Biochemist: A histidine sits on a short helix rich in alanine, the most distinctive side chain at this site on glyoxalase domain-containing protein 5 from Neopterygii. The binder is a 63-residue minibinder.

The target sequence is: TMSLRTVGSHIMHFCGSYRQPLSCRLRSEGMRAVRLKSSSPVTVSHLDHLVLTVKSIPETCTFYSSVLGMKVITFKGGRKALVFGQQKLNLHQVGQEFEPKAWRPTSGSADLCLITLTPLTAVAAHLQASGVEIEEGPVERSGAVGPITSLYFRDPDNNLIEVSNYNRTTEDNKS

The starting binder is: GFKFTAKGMTREQQKMFLRLFKKYLRINQQLLKEAKSEKEKKRYRKRIKNIRNYIRVLKKALQ

Computed backbone of the complex, before any changes:
Amino acid sequence: TMSLRTVGSHIMHFCGSYRQPLSCRLRSEGMRAVRLKSSSPVTVSHLDHLVLTVKSIPETCTFYSSVLGMKVITFKGGRKALVFGQQKLNLHQVGQEFEPKAWRPTSGSADLCLITLTPLTAVAAHLQASGVEIEEGPVERSGAVGPITSLYFRDPDNNLIEVSNYNRTTEDNKS
Amino acid sequence: GFKFTAKGMTREQQKMFLRLFKKYLRINQQLLKEAKSEKEKKRYRKRIKNIRNYIRVLKKALQ
């Protein structure tokens, strides 16, 4: 069995195939002449959904809809999910998880970062008015595409929830 | 922390949050009235104080 790095070259196929710092040689115009991209012809564009294992689906639905404005949906004969943007969180009841499932589906094990366009001062006021304690923030963090400012709090299962604005830059308005 | 401000909110967001905070104020005033312990009363009083400030800031922004 090969590491992930060797799968595309001379081996196979699976779980742990890669290496030290990912050096890329970038050229401003000739990206194809340099190995700048991953070593795989397979690409993933975005996250569609995750599963949360929760102690109480009704309580979770109430929390996420009222605090974070997610929409509750029902699918597949009664399964619940929380929709936001073009993503969703599927909900599994602890001990009654649907197959196929995570190896150790565990309530309270998630650590999520959610981006909002709502100003964080308004988010913070909403959390406080809702009786949700802000555990940390405002603090600066590194998001996937740039710096963010974040607030941290807990959901009913004590999952860590980070809600963030991307920081604006003076170059934000360039085309 | 945060000092509450209306900066960065659209006018529609300001109106929506103002309505929401007025509702939360009424709810928390009732909860304070029915609270059993001093710990609960302290919690609701602090929350009410904060909500009143948010309402004041939003009303000023909407004038």

How do they meet?

Structural biologist: Every structure and every effect on binding we discuss is computed, not measured. The histidine is the target's His126, and any residue numbered above 100 belongs to the target. The binder meets that helix with its opening loop and two helices of its own. Each round is compared with the reference, the best design so far.

Biochemist: The first round is Phe17→Tyr. What does the original ring touch?

Structural biologist: From the binder's first helix, it rests against Thr118, Ala122 and His126. The mutation is predicted to be severely damaging, and no reliable complex emerges. There may be no room or partner for the added hydroxyl.

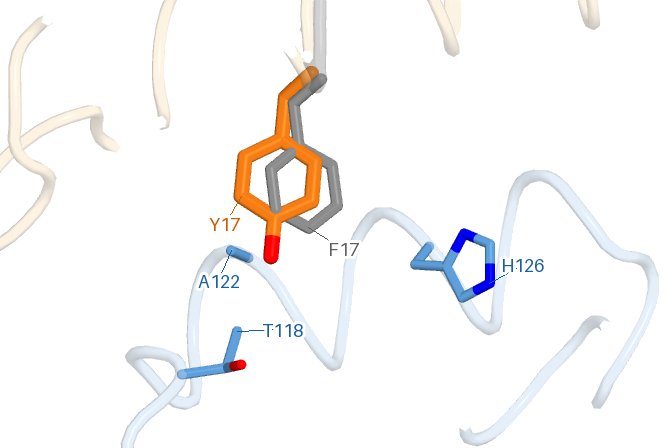
Phe17→Tyr beside Thr118, Ala122 and His126, with the old side chain gray, the new one orange and target residues blue. Here and below, any dashes link polar atoms that lie close in one sampled model; the discussion ignores those that don't recur across predictions.

Biochemist: What about Phe2→His?

Structural biologist: Phe2, in the opening loop, contacts Thr121, Ala124, Pro138 and Leu151. Histidine is predicted to be tolerated, though the reference stays. It keeps only Pro138, so a flat ring against that proline may suffice.

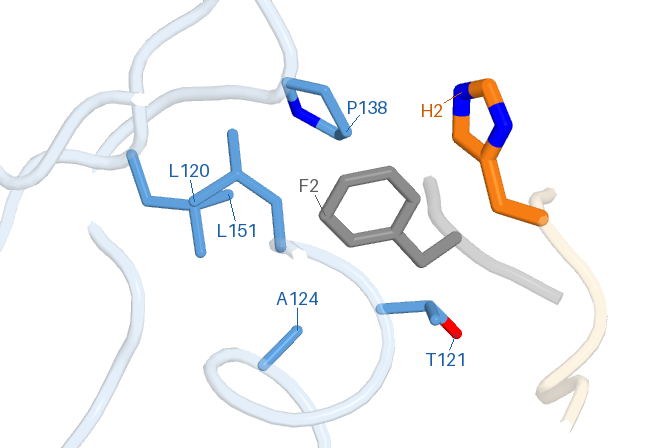
Phe2→His with Leu120, Thr121, Ala124, Pro138 and Leu151.

Biochemist: And Phe21→Asp/Asn50→Phe?

Structural biologist: Phe21, on the first helix, covers Ala125, His126 and Ala129, while Asn50, on the second, grazes Gln128. Predicted binding is weaker. The binder docks differently, with Asp21 hydrogen-bonding to Thr121 and Phe50 finding no lasting partner. A carboxylate probably suits the alanines poorly, though either mutation could contribute.

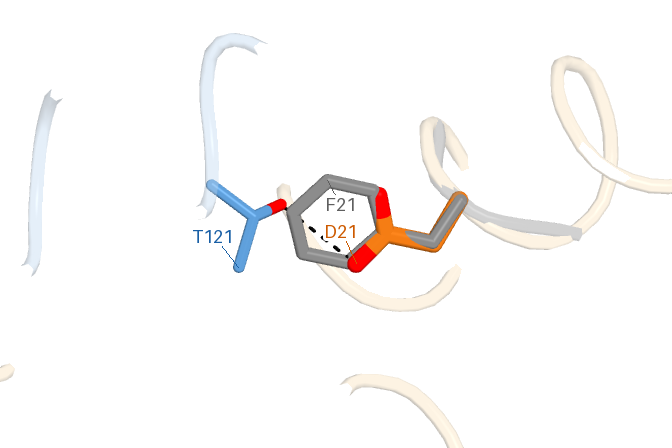
Phe21→Asp near Thr121, with the old binder overlaid on the new pose.

Biochemist: Next comes Phe2→Met/Phe17→Thr.

Structural biologist: Phe2 reaches from Thr121 to Leu151, and Phe17 lies by Ala122 and His126. This variant is a far poorer predicted binder, with no trustworthy placement. Losing two rings probably strips away too much nonpolar surface.

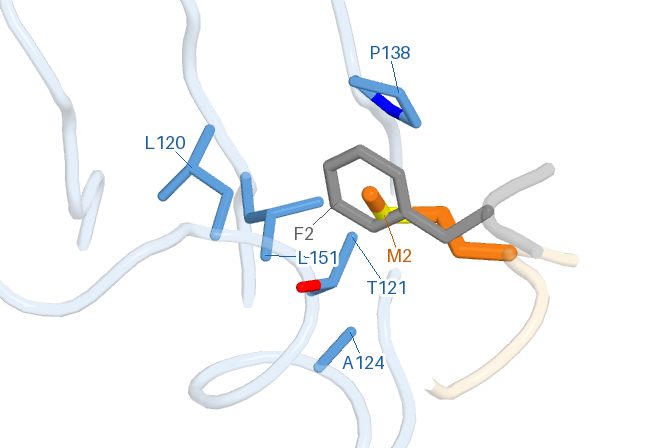
Phe2→Met with Leu120, Thr121, Ala124, Pro138 and Leu151.

Biochemist: What happens with Arg43→Lys/Tyr54→Phe?

Structural biologist: Both are on the second helix. Arg43 has no regular target contact, while Tyr54 leans on Ala125 and hydrogen-bonds to Gln128. The pair is predicted to be advantageous and becomes the reference. Phe54 lies against both residues without that bond, and Lys43 stays clear. The ring may matter more than its hydroxyl, but the two mutations share the credit.

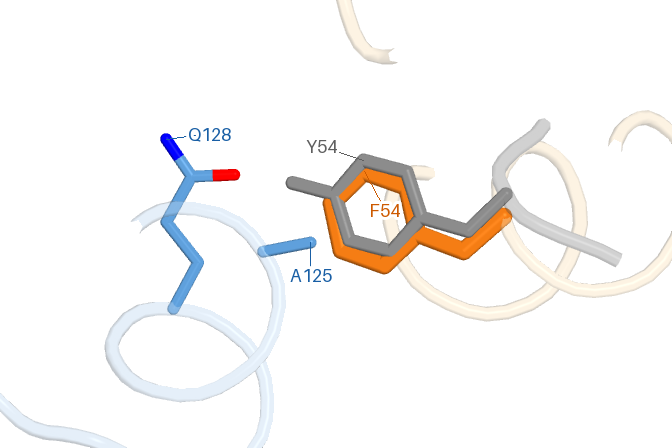
Tyr54→Phe beside Ala125 and Gln128.

Biochemist: Then Leu20→Ile, on the first helix?

Structural biologist: Leu20 sits against His126. The mutation is expected to help, and it joins the reference. Ile20 only brushes the histidine, while the binder's Tyr24 gains a hydrogen bond to it. Branching closer to the backbone may let the neighbors settle more comfortably.

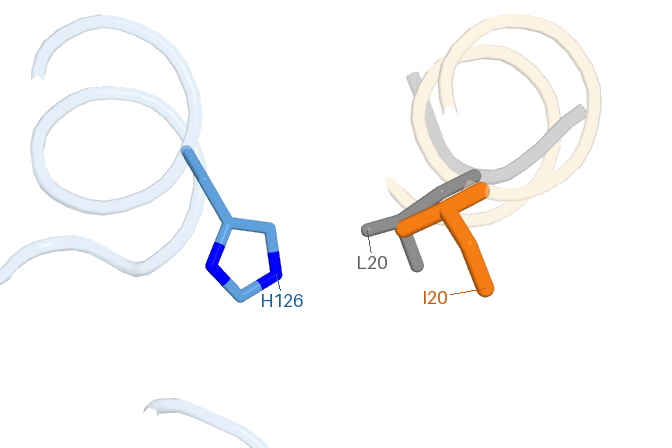
Leu20→Ile next to His126.

Biochemist: How does Lys7→Glu/Asn50→Asp fare?

Structural biologist: Lys7, in the loop, skims Pro119 and Thr121, and Asn50 skims Gln128. Predicted binding is essentially unchanged, so neither is kept. Glu7 makes the same glancing contacts, Asp50 makes no steady ones, and Phe2 loses Thr121. Both positions seem peripheral enough to accept negative charge.

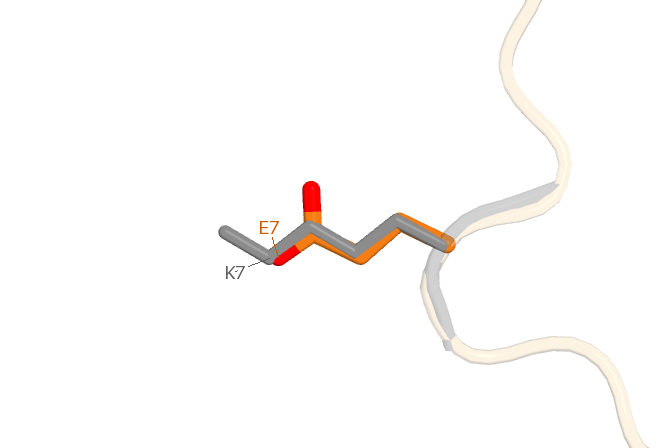
Lys7→Glu, with no target residue close enough to draw.

Biochemist: And Phe2→Asn/Asn28→Val?

Structural biologist: Phe2 now touches Thr121, Ala124 and Pro138, while Asn28, on the first helix, just reaches Ala129. The pair is expected to hurt badly, and the binder's position becomes uncertain. Asparagine lacks the ring that histidine preserves, a plausible cause, although Val28 could also be responsible.

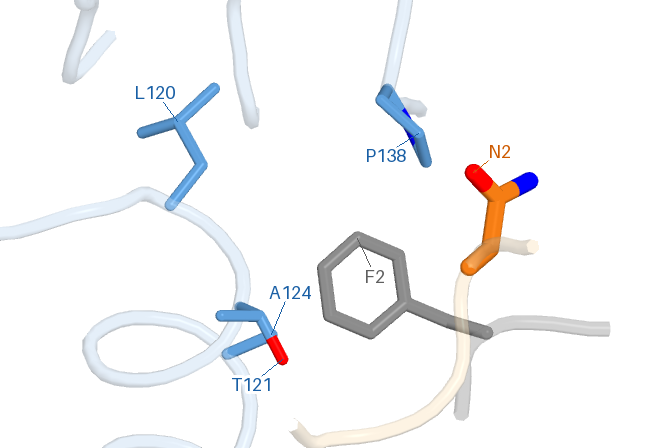
Phe2→Asn overlaid on the earlier design's pose, with Leu120, Thr121, Ala124 and Pro138.

Biochemist: What does Phe17→Glu do?

Structural biologist: It replaces the ring against Thr118, Ala122 and His126. Predicted binding is much weaker, with no dependable docking. Burying a carboxylate there would probably cost more in lost hydration than the histidine could repay.

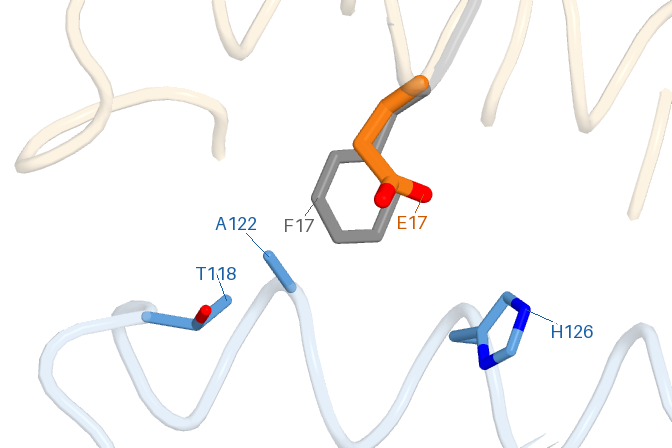
Phe17→Glu overlaid on the earlier design's pose, with Thr118, Ala122 and His126.

Biochemist: Now Asn53→Glu/Val57→Thr, on the second helix.

Structural biologist: Neither original residue consistently touches the target. The variant is a better predicted binder and takes over as the reference. The new side chains also stay off the target. Elsewhere Phe2 regains Leu151, the binder's Thr5 loses its contact and backbone hydrogen bond with Thr121, and Phe54 leaves Gln128. These shifts don't readily explain the gain.

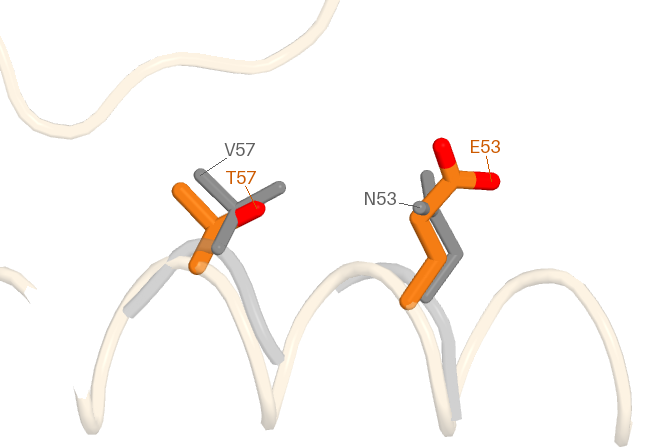
Asn53→Glu/Val57→Thr, with no target residue close enough to draw.

Biochemist: What about Phe4→Leu/Phe21→Asn?

Structural biologist: Phe4, in the loop, lies over Ala122 and Ala125, and Phe21 over Ala125, His126 and Ala129. This is predicted to be highly damaging, and no convincing complex forms. Alanines leave a shallow surface that broad rings can cover, which these smaller replacements probably cannot.

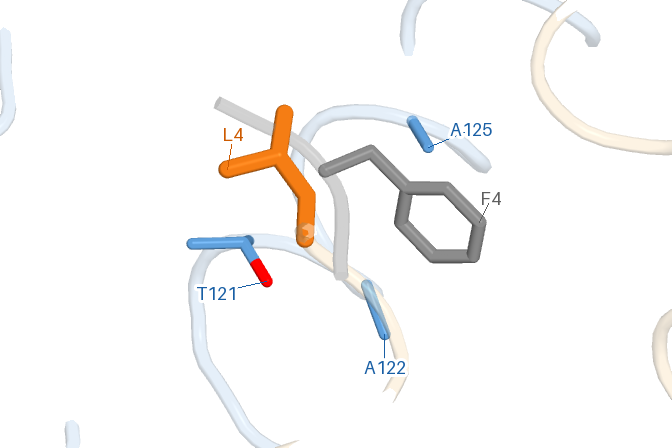
Phe4→Leu overlaid on the earlier design's pose, with Thr121, Ala122 and Ala125.

Biochemist: And Met9→Arg/Ile20→Lys?

Structural biologist: Met9, in the loop, nestles against Pro119 and Ala122, and Ile20 lightly touches His126. Predicted binding is far weaker, and the placement is unreliable. Two positive charges replace nonpolar side chains, which could disturb either the interface or the binder's fold.

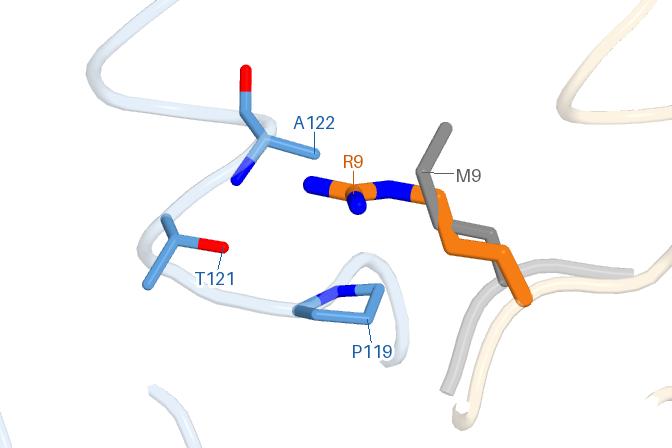
Met9→Arg overlaid on the earlier design's pose, with Pro119, Thr121 and Ala122.

Biochemist: Next is Phe17→Leu/Tyr24→Thr.

Structural biologist: Phe17 holds its place by Ala122 and His126. Tyr24, further along the first helix, contacts Ala129 and Ser130 and hydrogen-bonds to the serine. The pair is expected to hurt greatly. The binder shifts, leaving Leu17 grazing Thr121 and Ala125, while Thr24 touches Ala129 and hydrogen-bonds to His126. That bond apparently cannot make up for two missing rings.

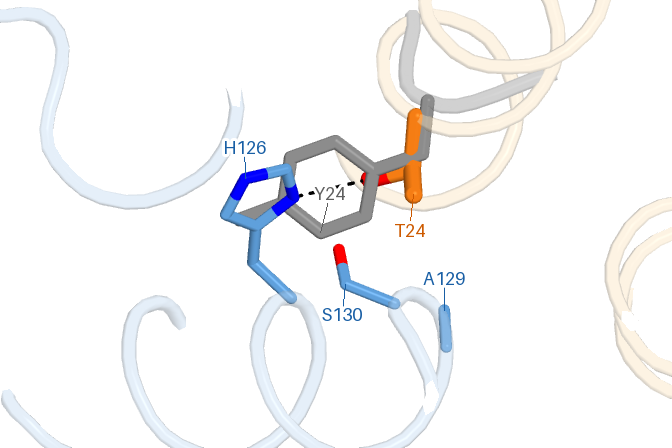
Tyr24→Thr with His126, Ala129 and Ser130, the old binder overlaid on the new pose.

Biochemist: How about Phe17→His?

Structural biologist: Again the starting point is the ring on Thr118, Ala122 and His126. The result is a much poorer predicted binder. His17 hardly reaches Ala122 and His126, and although Thr5 recovers Thr121 and Phe54 recovers Gln128, that does not compensate. Unlike position 2, this spot seems to need phenylalanine's particular size and nonpolar character.

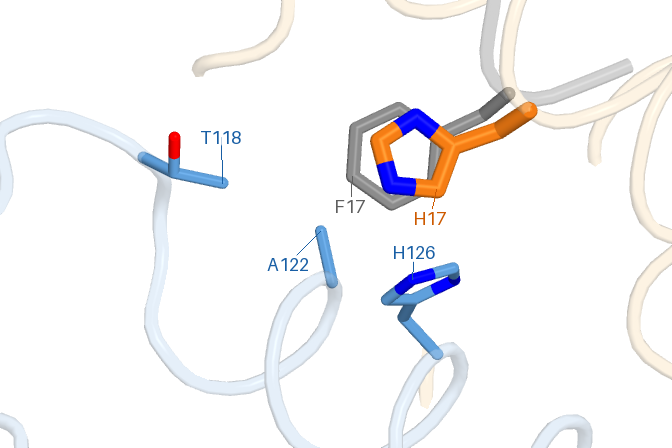
Phe17→His beside Thr118, Ala122 and His126.

Biochemist: What comes of Ile20→Leu/Phe54→Tyr?

Structural biologist: Ile20 brushes His126 and Phe54 rests on Ala125. Restoring both starting residues is predicted to be damaging. Leu20 presses on His126 again, and Tyr54 regains its hydrogen bond to Gln128. The outcome agrees with the earlier rounds and suggests that extra contacts need not mean a better fit, though it doesn't isolate position 54.

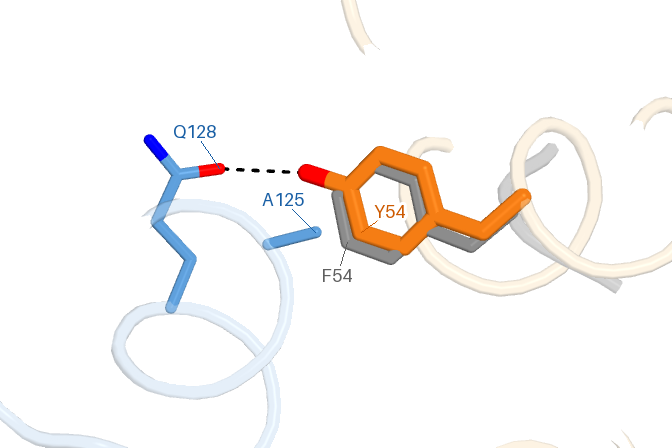
Phe54→Tyr beside Ala125 and Gln128.

Biochemist: And Met9→Glu?

Structural biologist: Met9 covers Pro119 and Ala122. Predicted binding is drastically weaker, without a credible docked arrangement. Neither target side chain offers a partner for a charge, which may also account for the variant carrying arginine here.

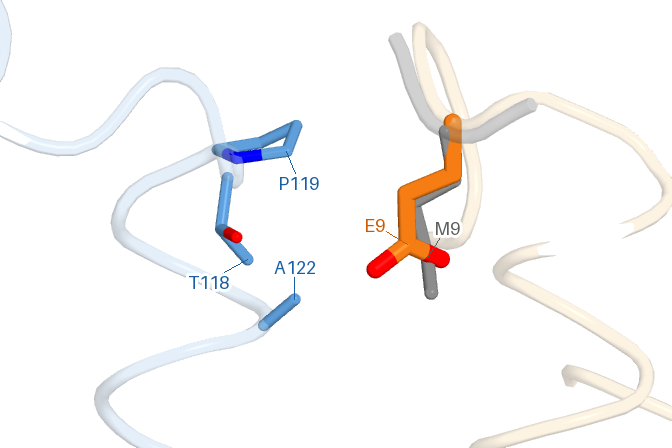
Met9→Glu overlaid on the earlier design's pose, with Thr118, Pro119 and Ala122.

Biochemist: What about Phe2→Val/Phe4→Met?

Structural biologist: Phe2 now spans Leu120, Thr121, Ala124, Pro138 and Leu151, while Phe4 covers Ala122 and Ala125. The pair is expected to hurt severely, and the binder finds no well-defined position. Both replacements are nonpolar, so the loop probably depends on ring shape at one or both sites.

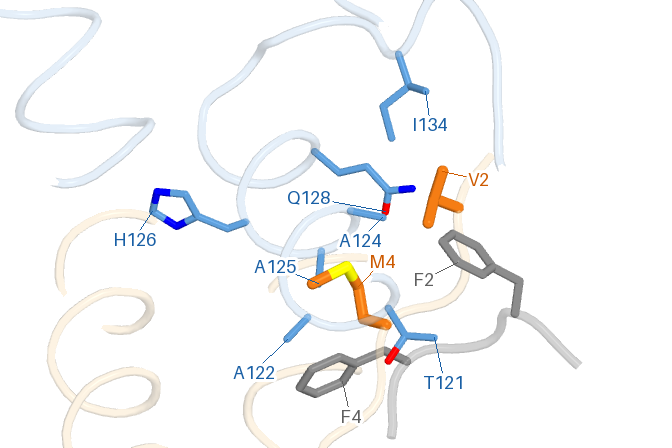
Phe2→Val/Phe4→Met overlaid on the earlier design's pose, with target residues including Thr121, Ala122, Ala124 and Ala125.

Biochemist: And Phe54→Leu?

Structural biologist: Phe54's only steady partner is Ala125. The variant is a far poorer predicted binder. Leu54 still touches Ala125, so the contacts alone don't explain it. The ring may cover the surface better or brace the binder's other aromatic residues.

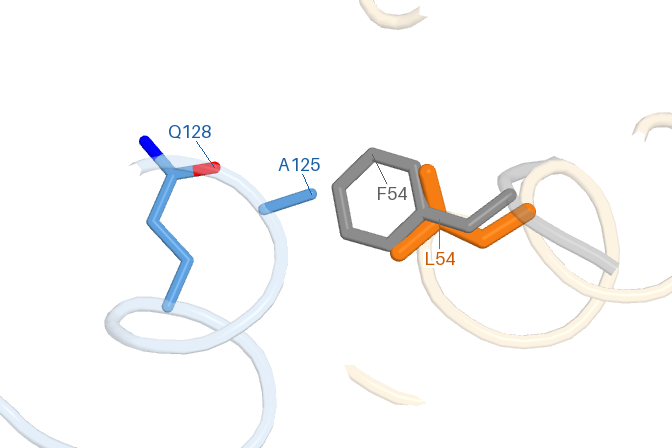
Phe54→Leu beside Ala125 and Gln128.

Biochemist: Which design comes out best overall?

Structural biologist: The one carrying Leu20→Ile/Arg43→Lys/Asn53→Glu/Tyr54→Phe/Val57→Thr. Its predicted binding is much stronger than the starting design's, and its interface is modelled with confidence.

Its sequence is: GFKFTAKGMTREQQKMFLRIFKKYLRINQQLLKEAKSEKEKKKYRKRIKNIREFIRTLKKALQ

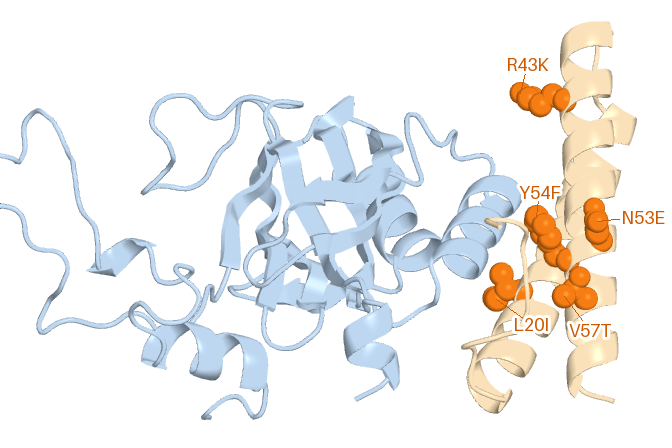
The whole final complex, with the target pale blue, the binder pale orange and side chains that differ from the start as orange spheres.

Biochemist: So what does this target want from a binder?

Structural biologist: The predictions favor broad, nonpolar side chains laid over its alanine-rich helix. Phe17, against Thr118, Ala122 and His126, is the clearest requirement, since even tyrosine or histidine is predicted to be very damaging. They also favor uncharged Met9 at Pro119 and Ala122, and an aromatic ring at position 54 over Ala125, probably best as phenylalanine. Position 2 seems to want a ring near Pro138, with histidine acceptable.

Phe4 and Phe21 cover the alanines, and Tyr24 reaches Ser130, though the evidence for keeping them comes only from paired mutations. The binder's Arg47 and Ile51 touch Ala129 but remain untested. Isoleucine is favored over leucine at position 20, and peripheral positions such as 7, 50 and 53 can take a negative charge. The predictions argue against putting charges on the nonpolar patch, shrinking the rings, or giving up ring contact for a hydrogen bond.